Q: How can a small, glutamate-rich binder cover a patch of greasy side chains while accommodating the lysines and backbone groups around it? The target is a DUF721 domain-containing protein from Candidatus Cloacimonadota.

Target: MRFVKTGNAVKDLVFNIAGKENHDLVAVAFGWKTIVGNLLAERASIVKLENGVLFIAVTNNVWMQELVLRRSQLVSDINRILHVRLSNIVFFMKQNQKGKRR

Starting 92-residue minibinder: DEEEEEEEEIEERILELLIEFLEGLIDEFLSKIEKSGPTEEEVEKEFEEIVEIAVQLFFAAVGGGLSPNEVLDKIVEKLEKAYEKILELIEQ

Predicted structure:
Amino acid sequence: MRFVKTGNAVKDLVFNIAGKENHDLVAVAFGWKTIVGNLLAERASIVKLENGVLFIAVTNNVWMQELVLRRSQLVSDINRILHVRLSNIVFFMKQNQKGKRR
Amino acid sequence: DEEEEEEEEIEERILELLIEFLEGLIDEFLSKIEKSGPTEEEVEKEFEEIVEIAVQLFFAAVGGGLSPNEVLDKIVEKLEKAYEKILELIEQ
């Protein structure tokens, strides 16, 4: 196989190597920042994707409320834009940079 | 407080070590291309092997608790730079 001179050659290869079972996790990992924006991506990070449920750790109550209000829109946008099959997103609070404090 | 800082430092060290390892593989590979002039087929196979290792590192890091999007962004950044250098070397 020859190298393909495209703008997405590395991403395509990563998807091919990761395989269909890992497609949705890889797709969401690539697209999270684009979907939610830089500000929210800094305060809400992917933990895992299991059985169509995306688990997101959020560091602040205000951002948690914003994300929860947008949950159904986020599921729809992620599925349509990133071509994945999420059934739900679960948000939970994670301690901020200080760990044991809330 | 100090325990949380140690956990964050450990995660940052793990990610740093992962990236340093990947960079080492890439640097050694690019040096071979410059010195030996392997065929394009050999270059494609070796780059695919490096990407396979990178994907394995990604899943291991995620299994160890690192955030998928943060790890993947770093890994892909290095792979894309390597790919651009390969294209440059092949065209010469």

A: It has to balance nonpolar packing with polar pairing. None of these binders has been made or assayed; structures and outcomes alike are predictions. Each variant carries replacements in the binder and is compared with the template, the best design so far.

Q: Glu3 has no lasting partner, and Glu52, in the binder's second helix, rests on target Ile17. True or false: Glu3→Asp with Glu52→Asp would cost some binding.

A: False; predicted binding is retained, and the starting design remains the template. Asp52 still reaches Ile17, so a shorter side chain apparently suffices.

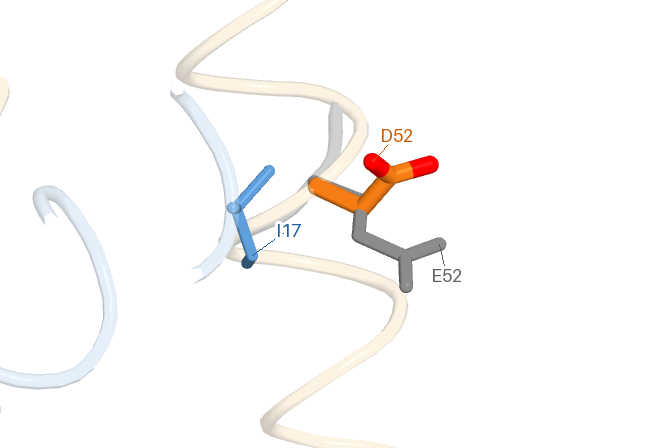
Glu52→Asp beside target Ile17, with the old side chain gray, the new one orange and the target blue. Dashes in these pictures mark polar contacts in a single prediction; the description keeps to bonds found in a majority of the models.

Q: Tyr83, in the third helix, contacts target Phe3, Ala9 and Val10 and hydrogen-bonds to the target's Val4 backbone. What would you anticipate from Tyr83→Phe with Glu52→Tyr?

A: Essentially no predicted change, so neither is kept. Tyr52 stays on Ile17, while Phe83 loses the hydrogen bond but lies against all four partners. The ring probably matters more than its hydroxyl.

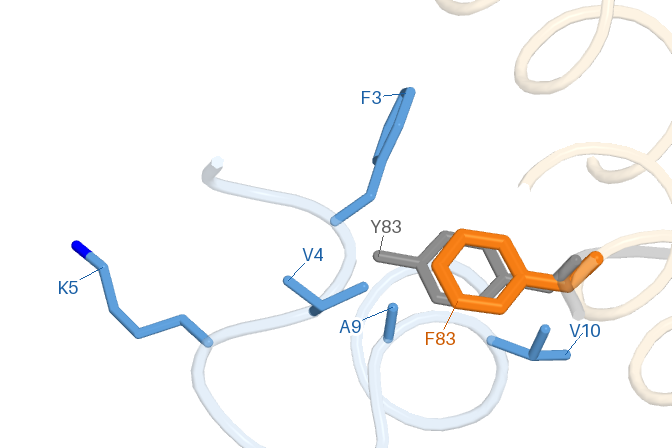
Tyr83→Phe among target Phe3, Val4, Ala9 and Val10.

Q: Glu4, in the first helix, bonds to the backbone of target Gln97 and touches Lys98. Leu72, in the third, meets target Ala29 and Phe30. Would Glu4→Val with Leu72→Met help or hurt?

A: Help, by prediction, and this becomes the template. Binder Val4 only grazes target Gln95, and Met72 keeps both partners. Binder Phe58 and Asn69 gain contacts with target Ala29 and Trp32, respectively. Flexible methionine may let its neighbors settle, though either replacement could be responsible.

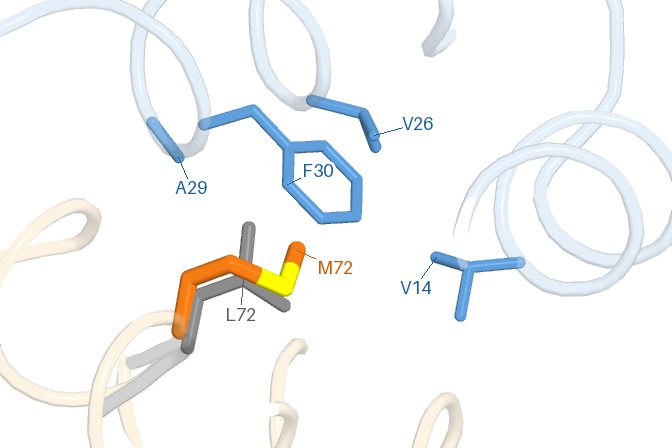
Leu72→Met near target Val14, Val26, Ala29 and Phe30.

Q: Further along the third helix, Leu79 touches target Val10, and Leu87 touches target Phe3 and Lys5. Is Leu79→Gln with Leu87→Val deleterious?

A: No, it is computed to be neutral, and the template stands. Gln79 still meets Val10, while Val87 merely brushes target Phe3, Val4 and Lys5. Neither position seems to require leucine.

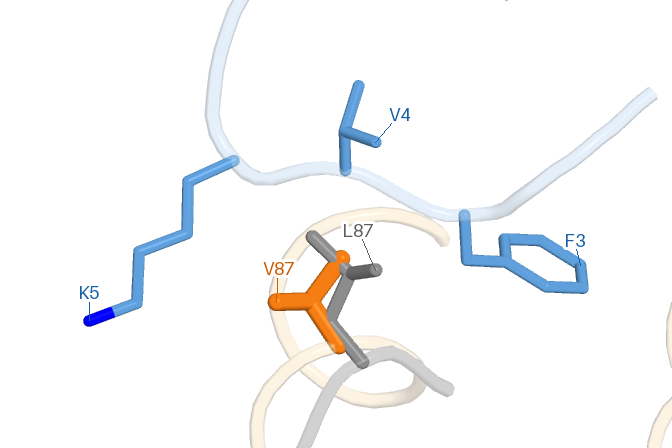
Leu87→Val beside target Phe3, Val4 and Lys5.

Q: Pro68 starts the third helix against target Leu25 and Ile46; Glu5 has no regular partner. True or false: Glu5→Ile with Pro68→Asn would cost binding.

A: True; much predicted binding is lost, and the variant is dropped. Neither new residue holds onto the target. Binder Ser67 also loses its bond to the Ile46 backbone, and binder Asn69 and Glu48 leave target Ala29 and Leu13. Proline's rigid, nonpolar ring plausibly seats this corner, although its effect isn't isolated.

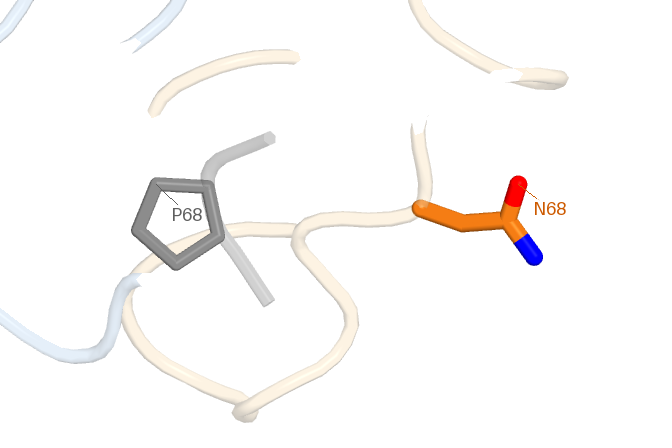
Pro68→Asn, with the old binder laid onto the new pose and no target residue close enough to draw.

Q: In the first helix, Glu8 forms a salt bridge with target Lys94. What would you expect from Glu8→Arg plus Glu5→Asp at that unengaged position?

A: Much the same modelled binding, so the template stays. Neither new residue finds a steady partner, which suggests the bridge is dispensable.

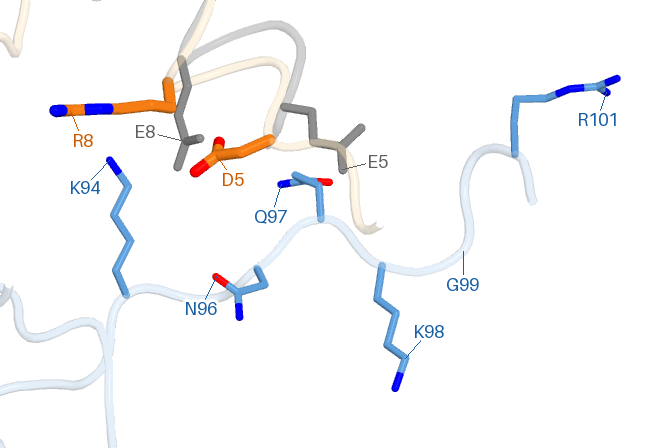
Glu8→Arg and Glu5→Asp, with target residues including Lys94, Gln97 and Lys98.

Q: Glu40, in the second helix, skims target Phe3, and Ile86, in the third, presses against it. Would Glu40→Leu with Ile86→Leu help or hurt?

A: Neither, really, in the predictions, and they aren't carried forward. Both leucines contact Phe3. That ring is already well surrounded, so more hydrocarbon may add little.

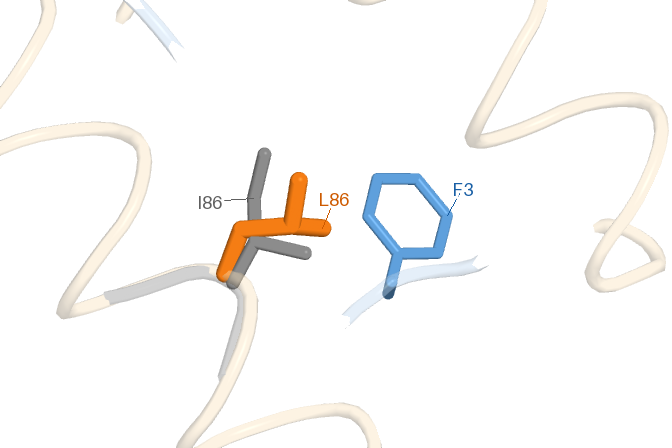
Ile86→Leu beside target Phe3.

Q: Binder Val4 grazes target Gln95, and Leu87 lies against target Phe3 and Lys5. Is Val4→Gly with Leu87→Met deleterious?

A: No, the predicted effect is neutral, leaving the template alone. The Gly4 backbone bonds to target Asn96, and Met87 touches target Phe3 and Val4. These look like exchanges of comparable contacts.

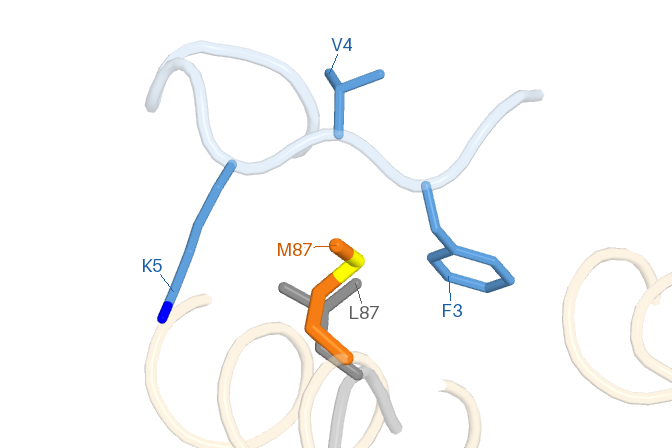
Leu87→Met next to target Phe3, Val4 and Lys5.

Q: Phe47, in the second helix, covers target Val10 and Leu13, while Ile86 meets target Phe3. True or false: Phe47→Tyr with Ile86→Thr would weaken binding.

A: False; computed binding holds, with no change of template. Tyr47 contacts target Phe3 and Leu13, and Thr86 stays on Phe3. Both positions appear to tolerate a hydroxyl while packing continues.

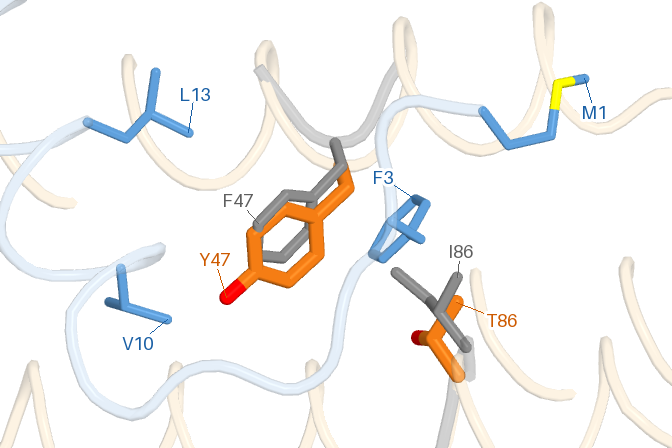
Phe47→Tyr and Ile86→Thr around target Met1, Phe3, Val10 and Leu13.

Q: Ser67, in the loop before the third helix, bonds to the backbone of target Ile46, and nearby Glu70 bonds to target Ser45. What would you anticipate from Ser67→Ile with Glu70→Lys?

A: A steep predicted decline, so both are discarded. Ile67 leans on Ser45, Lys70 has no stable contact, and both hydrogen bonds vanish. Binder Phe58 also leaves target Leu25. Losing the polar attachment to this target strand is the likely cause, but each replacement's share is unknown.

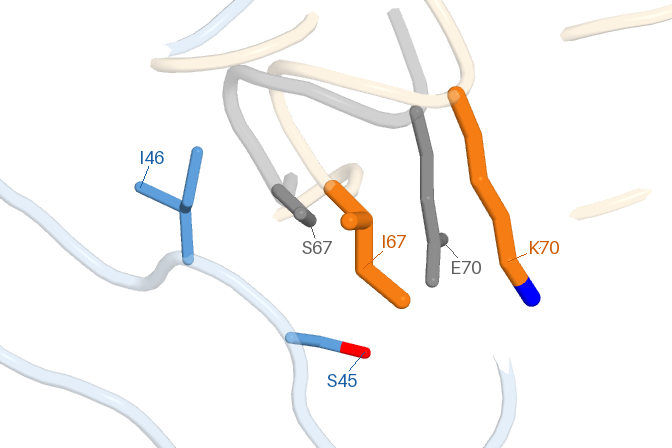
Ser67→Ile and Glu70→Lys with target Ser45 and Ile46.

Q: Glu8 pairs with target Lys94, and Ile90, late in the third helix, touches target Phe3. Would Glu8→Arg with Ile90→Phe help or hurt?

A: Neither, as modelled, and the template is unchanged. Arg8 sits near the like charge of Lys94, and Phe90 makes no lasting contact. These changes look unfavorable, so the contacts don't explain the tolerance.

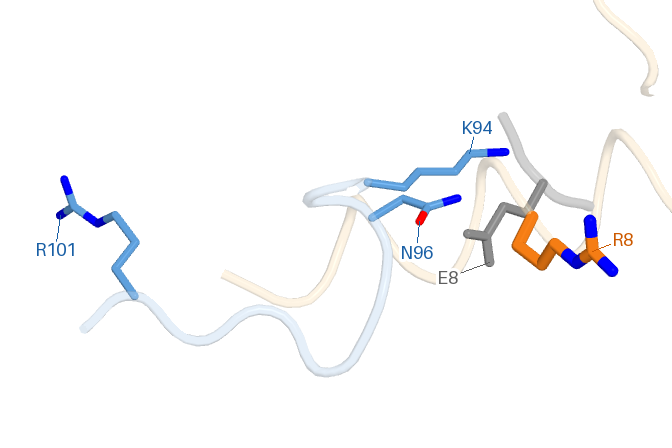
Glu8→Arg with target Lys94, Asn96 and Arg101.

Q: Ser67 bonds to target Ile46, while Tyr83 nestles among target Met1, Phe3, Ala9 and Val10 and bonds to target Val4. Is Ser67→Lys with Tyr83→Lys deleterious?

A: Yes, severely so in the prediction, and neither is kept. Lys67 loses the backbone bond, touches target Ser45 and approaches the target's positive Lys94. Lys83 only brushes target Asn8 and Ala9. Both variants lacking Ser67 fare badly, which implicates it, but losing the aromatic ring could matter too.

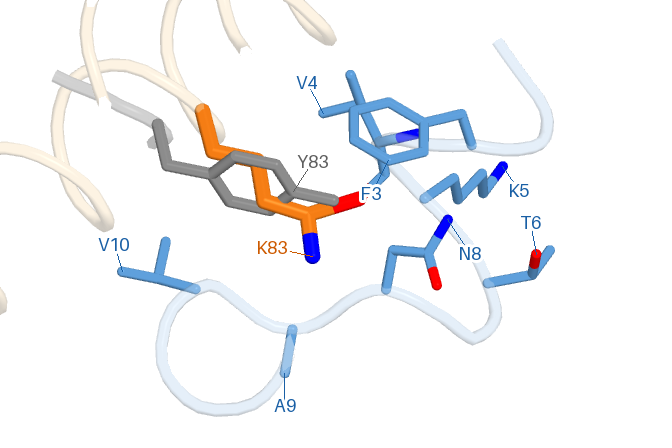
Tyr83→Lys with target residues including Phe3, Asn8, Ala9 and Val10.

Q: In the third helix, Asp73 scarcely reaches target Ala29 and Lys33, and Val76 touches target Phe30. True or false: Asp73→Glu with Val76→Met would cost binding.

A: False; it gains predicted binding and becomes the template. Glu73 forms a salt bridge with Lys33, and Met76 spans target Val10, Lys11 and Phe30. Longer side chains seem to close gaps here, though the credit belongs to the pair.

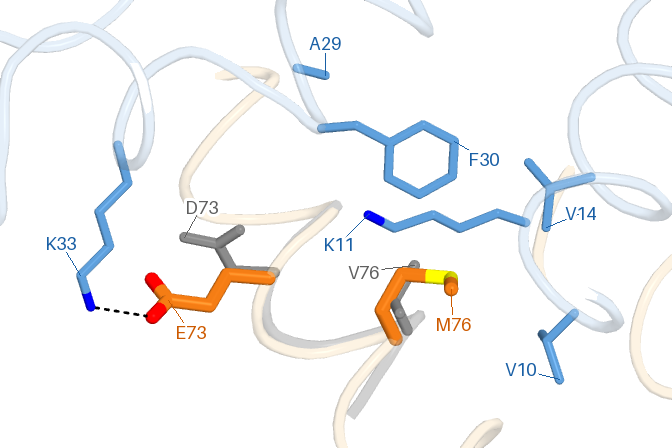
Asp73→Glu and Val76→Met facing target Val10, Lys11, Phe30 and Lys33.

Q: Binder Val4 now skims target Asn96 and Lys100, and Val43, in the second helix, meets target Phe3. What would you expect from Val4→Glu with Val43→Ala?

A: Essentially no computed change, so the template holds. Glu4 has no steady partner, and Ala43 still meets Phe3. That hints that Met72 drives the earlier gain, though the other differences prevent a clean comparison.

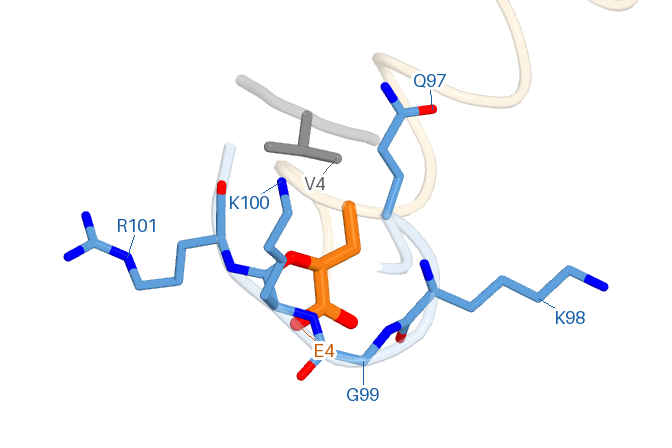
Val4→Glu with target Gln97 through Arg101, the old binder laid onto the new pose.

Q: Asp1 and Glu3, at the binder's beginning, have no consistent target contacts. Would Asp1→Ile with Glu3→Asp help or hurt?

A: Neither is predicted, and the template stays. Ile1 glances off target Gln97 and Asp3 remains free, so this end probably contributes little.

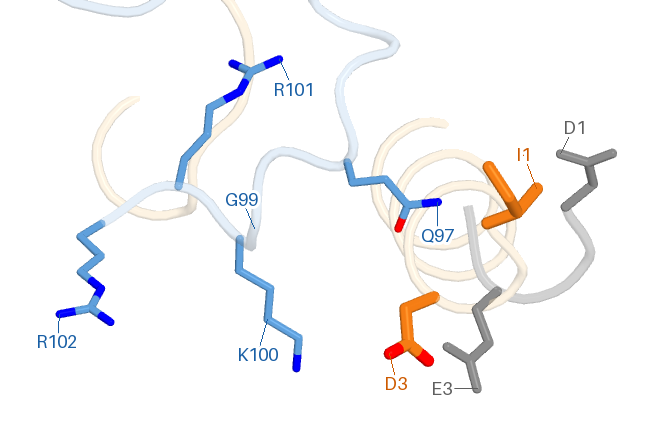
Asp1→Ile and Glu3→Asp, with target residues including Gln97, Lys100 and Arg101.

Q: Glu80, in the third helix, rests on target Val10, while Glu3 is unengaged. Is Glu3→Arg with Glu80→Arg deleterious?

A: No, it is expected to be neutral and isn't adopted. Arg3 finds no partner, and Arg80 lightly touches target Gly7 and Lys11. Neither negative charge seems necessary.

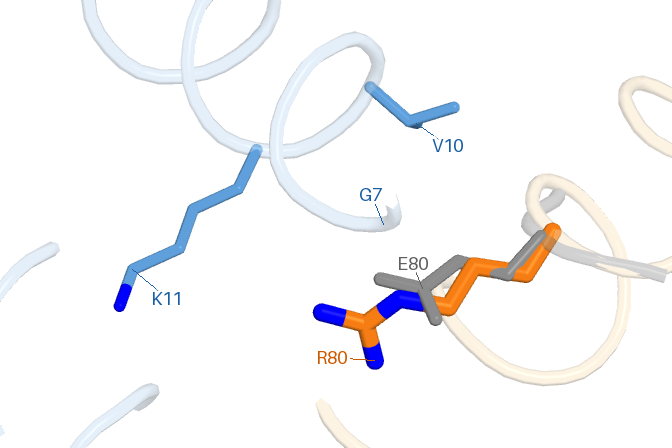
Glu80→Arg near target Gly7, Val10 and Lys11.

Q: Which design comes out best overall?

A: The one carrying Glu4→Val, Leu72→Met, Asp73→Glu and Val76→Met. It has a confidently modelled interface and is predicted to bind far better than the start.

Its sequence: DEEVEEEEEIEERILELLIEFLEGLIDEFLSKIEKSGPTEEEVEKEFEEIVEIAVQLFFAAVGGGLSPNEVMEKIMEKLEKAYEKILELIEQ

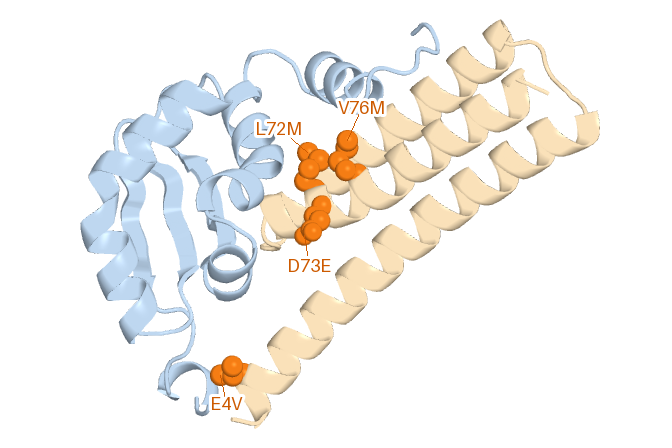
The whole final complex, target pale blue and binder pale orange, with side chains that differ from the start as orange spheres.

Q: What does this target want from a binder?

A: The predictions favor broad nonpolar coverage from the second and third helices. Binder Phe47, Val51, Val55, Phe58 and Phe59 cover the target's helical face, while Tyr83 and its neighbors surround target Phe3. Either tyrosine or phenylalanine serves at 83. The improved designs bring flexible methionines at 72 and 76 against target Phe30, and a glutamate at 73 long enough to reach target Lys33.

At the target's Ser45–Val47 strand, they favor the binder's small, hydrogen-bonding Ser67, rigid Pro68 and hydrogen-bond acceptor Glu70. The binder's first few residues and several positions around target Phe3 look permissive. They argue against lysine at 83 and, above all, against disturbing the corner at 67, 68 and 70: although the replacements come in pairs, every large predicted loss involves one of those three.